# Substitutions in an antibody against a bacterial DUF4286 protein

The target, a bacterial DUF4286 domain-containing protein: MYIYNVTVNIEKSVHDEWLAWMKETHIPDVMSTGMFVSNRILHVMVEEEAGITYSIQYEVKDMETLKLYHEMYAPKLQAEHTEKFKDKFVAFRTILRVEHNHKPE

The starting antibody Fv: VH: QVQLVQSGAEVKKPGASVKVSCKASGYTSTIDIIHWVRQAPGQGLEWMGWIAANLGATNYAQKVQGRVTMTADTSTSTAYMDLRSLRSDDTAVYYCARYDSEDDTMVWGQGTTVTVSS VL: DIVMTQTPLSLSVTPGQPASISCKSSQSVLYGLGLYFVYWYLQKPGQPPQLLIYEVSERASGVPDRFSGSGSGTDFTLKISRVEAEDVGIYYCMQDLDLPRTFGQGTKVEIK

Structure prediction before any mutation:
């Protein structure tokens, strides 16, 4: 099990619009591809010089499925985000492997 | 345990077609990607393409683009690779392979020998 | 296409001795900040390939700890700390950052 993590710093001027669009449109569109098991969007609670930082996490069963997402869906979905918020964000991507998941009884 | 069992060896003439089957047994995931890889006699491994069976999506290596069709029958858990307009340099062992996410490994079929001779 | 270049192409090893195989990619195989899509396979005589190492250094299920992978940038290495008779075969590196997936030429490992 892996987490496809997208870290976004979004300009304050468009933050409320971006967050609403992420929750209502973009994340649902990504999830509708069927490639991801779950999602969460997390506000990164740090002091920043500019913008506001979020972690958008998509859980995926294996690397093969994530590569399929990148080949089939990612270009269009990333272009939609970039076109709507052009020059108002920076983003980078990391892949996390779940080494342990402990739940209370 | 996941196993991939392929169809038997084939001898073909140039210009003919071959269809190799790859049947999965054991448990499977909800998204199943089957890779096809070939190996000419005394040569290394050459990736041919993949099929994402649940989506009906394919990606083919440029060298075989236009001559290959990869299909799947999810009701029988069987993938197929159909290679047309065979040439002598298509003589190879053809493997199917899939990732096993529970064991973090690749599972390979036993291979199918295709001989193209005039 | 990303070219994977292996050295040596053939290796003859006394049992119990170490072995090392180098693989160089023609361009970066890095994804994101630190994930390299480099894999090692063993093909024993008369058998299909089997995965040994994924993502540079992770051993596949059932692979003995005498096998280890390392590397970064464009330079990757497979090491066998003590070669055993069952380790005979052809070793391939592979990249899976870009399609097509590409394999190295192979390194034949034999027992002296």
């Amino acid at each position: 099990m892996y987490i496809y993590n997208v870290t976004v710093n979004i300009e304050k001027s468009v933050h409320d619009e971006w967050l609403a669009w992420m929750k209502e449109t973009h994340i649902p569109d990504v999830m509708s591809t069927g490639m991801f098991v779950s999602n969460r969007i997390l506000h990164v609670m740090v002091e920043e010089e500019a913008g506001i930082t979020y972690s958008i996490q998509y859980e995926v069963k294996d690397m093969e499925t994530l590569k399929l997402y990148h080949e089939m869906y990612a270009p269009k979905l990333q272009a939609e985000h970039t076109e709507k918020f052009k020059d108002k964000f920076v983003a980078f991507r990391t892949i996390l492997r779940v080494e342990h998941n402990h739940k209370p009884e | 345990q996941v196993q991939l069992v392929q169809s038997g060896a084939e001898v073909k003439k140039p210009g003919a077609s071959v269809k190799v089957s790859c049947k999965a047994s054991g448990y499977t995931s909800t998204i199943d990607i089957i890779h096809w890889v070939r190996q000419a006699p005394g040569q290394g491994l050459e990736w041919m393409g993949w099929i994402a069976a649940n989506l009906g999506a394919t990606n083919y290596a440029q060298k075989v683009q236009g001559r290959v069709t990869m299909t799947a029958d999810t009701s029988t858990s069987t993938a197929y690779m159909d290679l047309r307009s065979l040439r002598s340099d298509d003589t190879a062992v053809y493997y199917c392979a899939r990732y096993d996410s529970e064991d973090d490994t690749m599972v390979w079929g036993q291979g199918t020998t295709v001989t193209v001779s005039s | 296409d990303i070219v994977m270049t292996q050295t040596p192409l053939s290796l003859s090893v006394t049992p119990g001795q170490p072995a090392s195989i180098s693989c160089k990619s023609s361009q970066s195989v890095l994804y994101g900040l630190g994930l390299y899509f480099v894999y090692w396979y063993l093909q024993k005589p008369g058998q299909p390939p089997q995965l040994l190492i994924y993502e540079v250094s992770e051993r596949a299920s059932g692979v003995p700890d005498r096998f280890s992978g390392s590397g970064s940038g464009t330079d990757f290495t497979l090491k066998i700390s003590r070669v055993e008779a069952e380790d005979v075969g052809i070793y391939y590196c592979m990249q899976d950052l870009d399609l097509p997936r590409t394999f190295g030429q192979g390194t034949k490992v034999e027992i002296k």

Numbering is sequential along each chain. The target's site includes a helical stretch with charged E64, K67 and E71 among M63, L68, H70 and M72. Nearby lie its loop residues M35, K61, D62 and E99 and strand residues Y2, I95 and R97. All structures and binding outcomes here are computed predictions, not measurements.

## Light-chain F37L

What happens when leucine replaces this CDR-L1 phenylalanine?

Prediction: The mutant far outperforms the start in silico and becomes the best design so far. Phenylalanine lies against target M63 and K67, while leucine keeps only K67. Light-chain Y31 now packs against both, suggesting that the smaller hydrophobic side chain lets the loop settle better onto the helix.

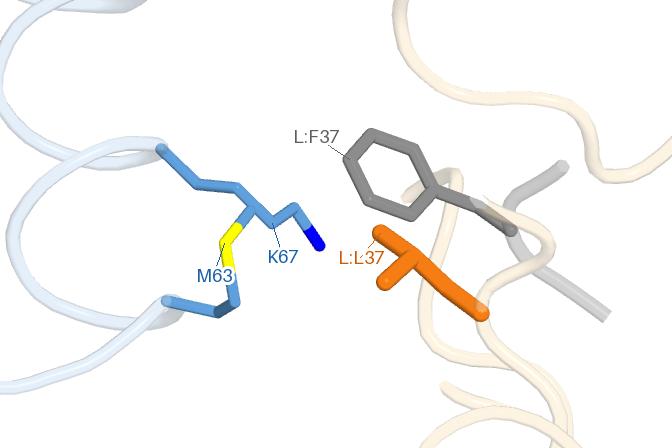
Light-chain F37L, with the old side chain gray, the new one orange, and target M63 and K67 blue. Each close-up shows one of several predicted models, with close polar atoms joined by dashes; the text counts only contacts that most of the models share.

## Heavy-chain L55Q, N59V; light-chain L37T, Y54F

How does a mutant fare when two of its substitutions make leucines polar?

Prediction: It falls far below the best design so far. Heavy-chain Q55 keeps target M35 but loses L68 and M72, and light-chain T37 only grazes target K67. Lost hydrophobic packing plausibly outweighs the closer contact of heavy-chain V59 with target E71.

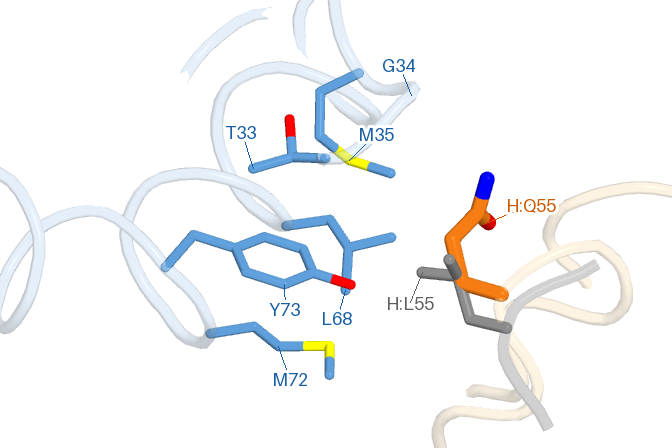
Heavy-chain L55Q near target M35, L68 and M72.

## Heavy-chain A53P, N54K, E102D

What do these CDR-H2 and CDR-H3 substitutions do?

Prediction: The mutant roughly matches the best design so far and is not kept. None of these positions steadily touches the target, before or after.

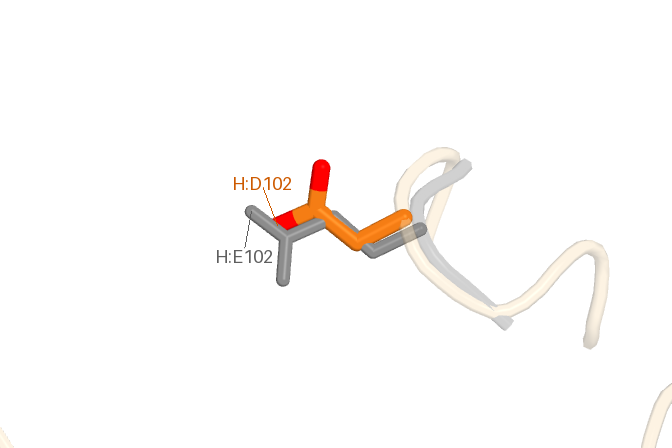
Heavy-chain E102D, with no target residue near enough to draw.

## Heavy-chain I33M, Y99L; light-chain E55K, L97R

What follows from changing four loops and adding positive charge?

Prediction: The mutant underperforms severely in silico. It cannot be placed reliably, so its contacts are unknown. In the best design so far, light-chain E55 hydrogen-bonds to target Y2 and pairs with R97, which lysine might repel, though that effect is not isolated.

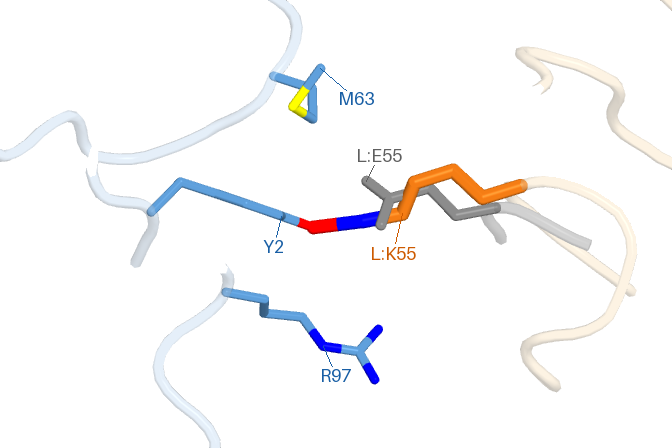
Light-chain E55K near target Y2, M63 and R97.

## Light-chain Y31R, L37F, E55D

What if phenylalanine returns alongside an arginine and a shorter acid?

Prediction: This mutant also underperforms by a wide margin, with no dependable pose. It undoes the earlier favorable substitution and removes the tyrosine that meets target M63, K67, H70 and I95. Either could contribute, as could the shortened acid.

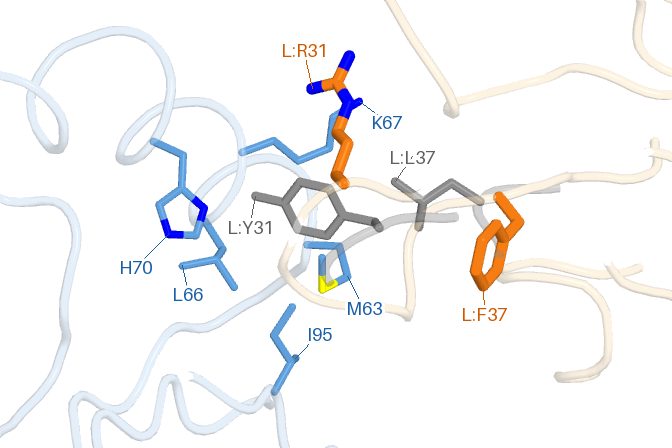
Light-chain Y31R and L37F, laid onto the earlier design's pose near target M63, K67, H70 and I95.

## Light-chain L37S

How does serine compare with leucine here?

Prediction: Serine greatly underperforms in silico. It trades packing against target K67 for a hydrogen bond, while light-chain E55 loses target Y2. Lysine has a long hydrocarbon stem, and covering it appears more valuable here than adding a polar partner.

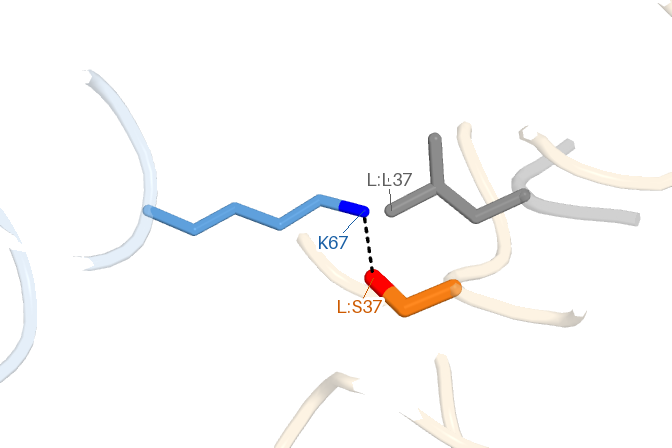
Light-chain L37S beside target K67.

## Light-chain E58R

What does reversing this CDR-L2 charge do?

Prediction: Performance is about level, and glutamate stays. Glutamate forms a salt bridge with target R97 but sits near the like-charged E99. Arginine bridges to E99 but sits near R97, so the exchange probably cancels out.

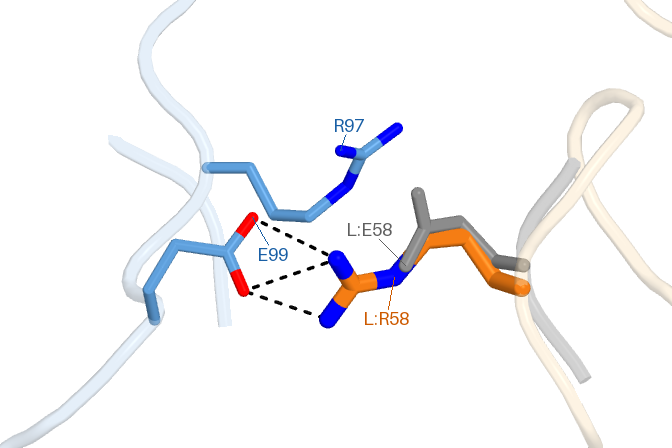
Light-chain E58R beside target R97 and E99.

## Heavy-chain A57K, Y99W; light-chain L33Q

How do two larger side chains and a glutamine fare together?

Prediction: The mutant outperforms the best design so far in silico, and all three substitutions carry forward. In CDR-H2, heavy-chain K57 reaches target L68 as well as M72. Heavy-chain W99 still meets target D62, and light-chain Q33 still meets target F92. The added packing may explain the gain, but no substitution is tested alone.

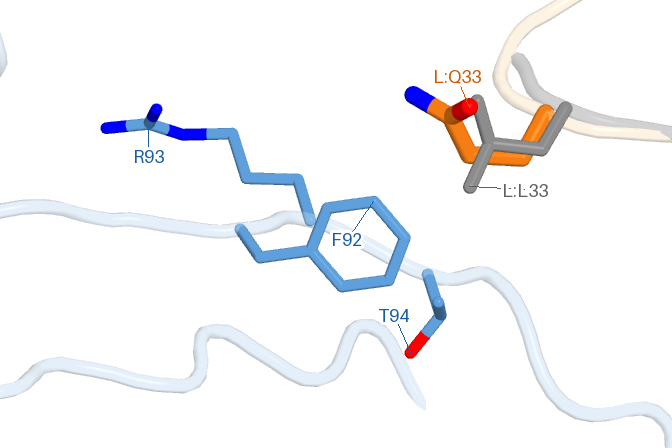
Light-chain L33Q near target F92, R93 and T94.

## Heavy-chain I33Y, L55Q, W99R

What happens with a more polar residue in each heavy-chain CDR?

Prediction: The combination underperforms in silico. Heavy-chain Y33 adds contacts with target T65 and L68, and the other two positions keep their partners. Heavy-chain S101 loses target D62, but the contacts do not clearly explain the decline.

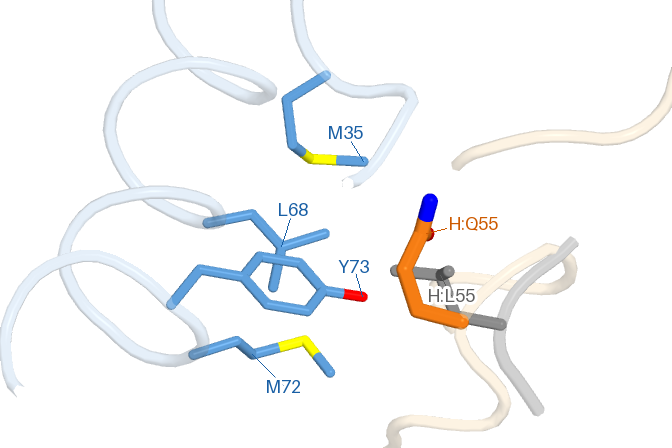
Heavy-chain L55Q among target M35, L68, M72 and Y73.

## Light-chain E58R

How does this reversal behave in the updated design?

Prediction: It again roughly ties with the best design so far and is set aside. The salt bridge moves from target R97 to E99, still leaving a like charge nearby.

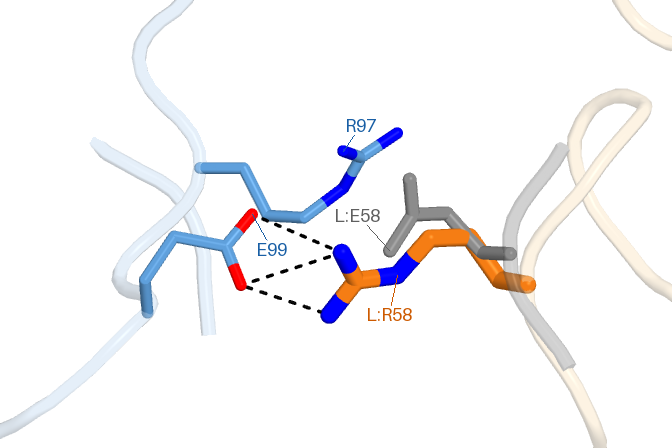
Light-chain E58R with target R97 and E99.

## Heavy-chain D32Y; light-chain Y31R, L97F

What happens when two aromatics arrive and a CDR-L1 tyrosine becomes arginine?

Prediction: The mutant underperforms in silico. Light-chain R31 loses tyrosine's contacts with target M63 and H70 and puts positive charge beside target K67. This seems the likeliest cause, since the other two positions hardly touch the target.

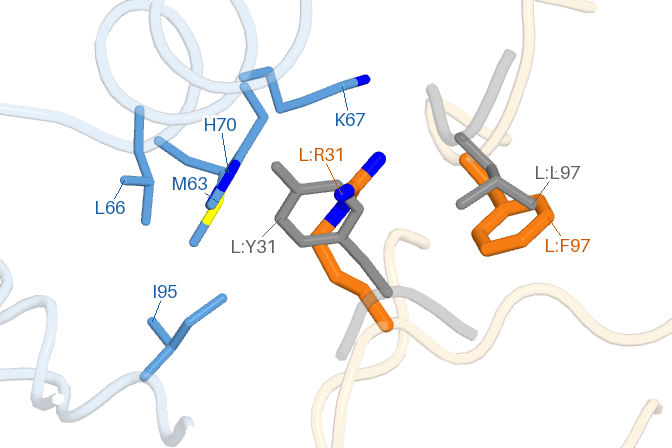
Light-chain Y31R and L97F near target M63, K67, H70 and I95.

## Heavy-chain T30D; light-chain G34A, E58R

What if CDR-H1 and CDR-L1 substitutions accompany the CDR-L2 charge reversal?

Prediction: In silico, this mutant underperforms. Neither heavy-chain D30 nor light-chain A34 steadily contacts the target, and light-chain R58 makes its familiar exchange. The contacts leave the loss unexplained.

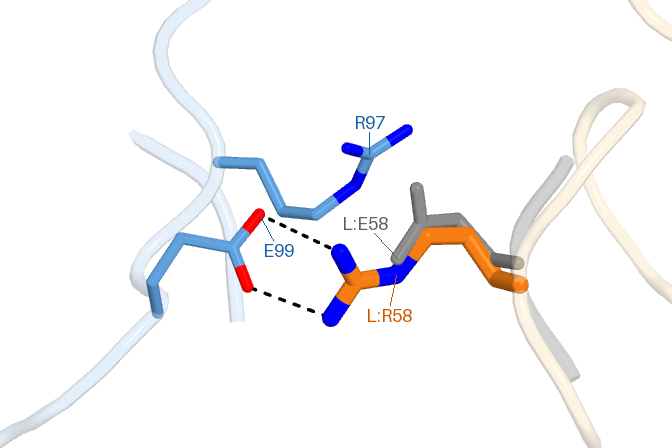
Light-chain E58R near target R97 and E99.

## Heavy-chain W50Y; light-chain G32R, G34A, E58R

How do the same light-chain G34A and E58R fare with different companions?

Prediction: This mutant outperforms the best design so far in silico, and all four substitutions are kept. Light-chain R32 packs against and hydrogen-bonds to target H70, and light-chain A34 meets target I95, where neither glycine makes steady contact. Heavy-chain Y50 only brushes target L68, while heavy-chain K57 gains a salt bridge to target E71. Broader CDR-L1 contact may help, but the credit belongs to the set.

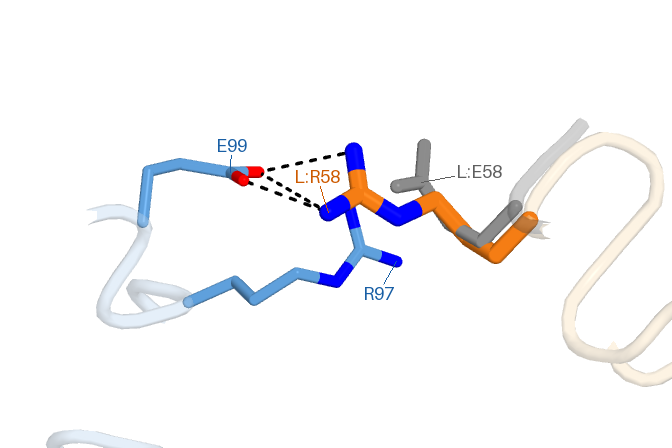
Light-chain E58R next to target R97 and E99.

## Light-chain L37E, E55M, R58N

What does redistributing the charges of CDR-L1 and CDR-L2 do?

Prediction: The mutant underperforms heavily in silico. Light-chain E37 replaces packing against target K67 with a salt bridge. Light-chain M55 touches target M63 but gives up Y2 and R97, while light-chain N58 hydrogen-bonds to target R97 and loses the bridge to E99. The new contacts apparently cannot replace the old.

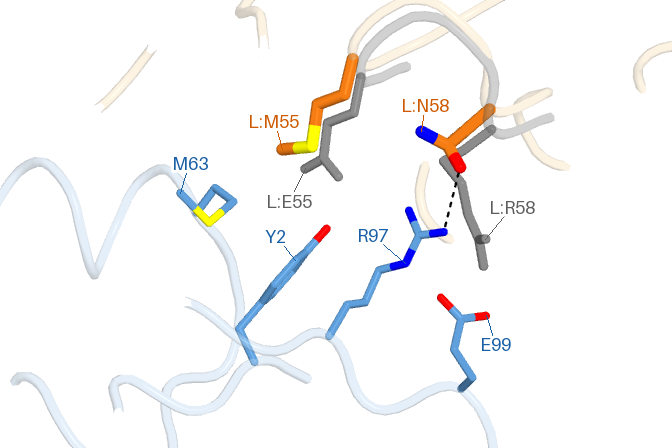
Light-chain E55M and R58N near target Y2, M63, R97 and E99.

## Heavy-chain S101G; light-chain R32K, D96S

How do three smaller residues compare?

Prediction: They fall far short of the best design so far. Heavy-chain G101 loses target K61 and D62, light-chain K32 loses the hydrogen bond to target H70, and light-chain S96 loses the salt bridge to target K67. Any of these could matter.

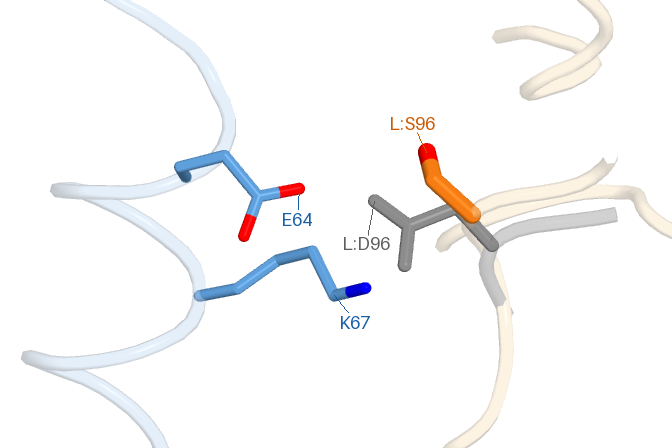
Light-chain D96S beside target E64 and K67.

## Heavy-chain H35R; light-chain Y54F, D96Y

What follows from changing two residues near target E64, plus a framework tyrosine?

Prediction: The result underperforms in silico. Heavy-chain R35 leaves target E64 to pair with D62. Light-chain Y96 hydrogen-bonds to target E64 but loses K67, again suggesting that the aspartate's salt bridge is useful.

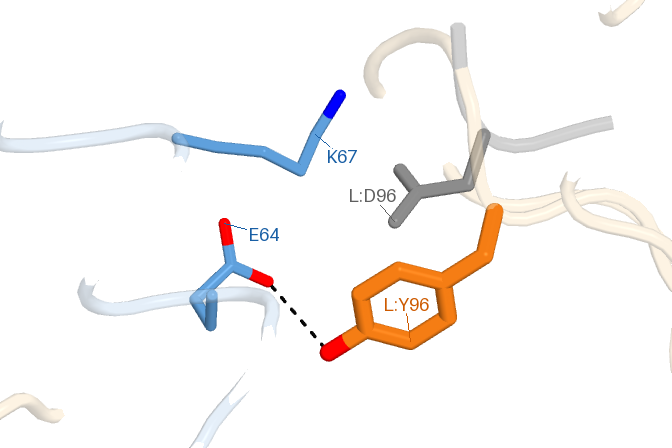
Light-chain D96Y beside target E64 and K67.

## Heavy-chain I33V, K57G, S101I; light-chain E55D

What if three side chains shrink and one grows?

Prediction: The mutant greatly underperforms in silico. Heavy-chain G57 loses target L68, E71 and M72, and heavy-chain I101 loses target D62. The other two positions keep their partners, so those losses are the likelier explanation.

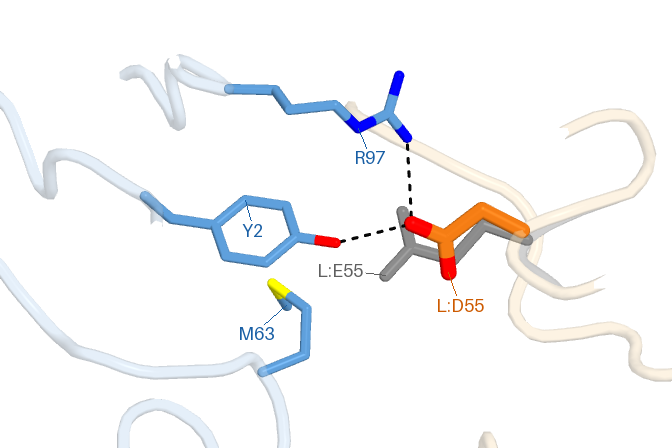
Light-chain E55D near target Y2, M63 and R97.

## Heavy-chain S29D

What does an acid do at this CDR-H1 position?

Prediction: Performance is essentially unchanged, and serine stays. Neither side chain steadily touches the target in this design.

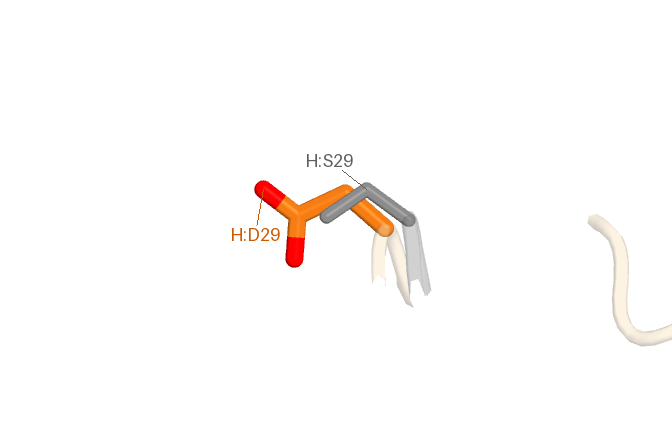
Heavy-chain S29D, with no target residue near enough to draw.

## What this target wants from a binder

The best design overall: VH: QVQLVQSGAEVKKPGASVKVSCKASGYTSTIDIIHWVRQAPGQGLEWMGYIAANLGKTNYAQKVQGRVTMTADTSTSTAYMDLRSLRSDDTAVYYCARWDSEDDTMVWGQGTTVTVSS VL: DIVMTQTPLSLSVTPGQPASISCKSSQSVLYRQALYLVYWYLQKPGQPPQLLIYEVSRRASGVPDRFSGSGSGTDFTLKISRVEAEDVGIYYCMQDLDLPRTFGQGTKVEIK

It carries heavy-chain W50Y, A57K and Y99W and light-chain G32R, L33Q, G34A, F37L and E58R. It far outperforms the start in silico, with a confidently predicted interface.

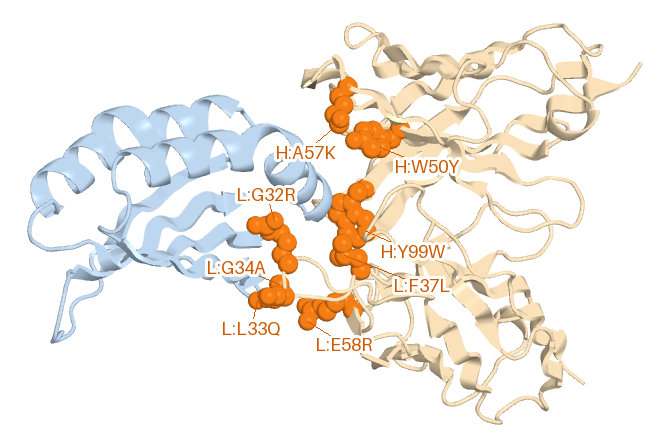
The final complex, with the target pale blue, the binder pale orange and the substituted side chains as orange spheres.

The predictions most clearly favor a medium-sized hydrophobic side chain, leucine, at light-chain position 37 against target K67. Other preferences are inferred from combined substitutions. In the light chain, the predictions favor aromatic Y31 across target M63, K67 and I95, hydrogen-bonding R32 at target H70, acidic D96 at target K67, and acidic E55 at target Y2 and R97.

In the heavy chain, they favor hydrophobic L55 and long-chained K57 over target L68 and M72, aliphatic I33 and hydrogen-bonding H35 at target E64, and aromatic W99 with small S101 at target D62.

Light-chain position 58 tolerates either charge. The predictions argue against polar residues or phenylalanine at light-chain position 37, arginine at light-chain position 31, and removing the acids at light-chain positions 55 and 96.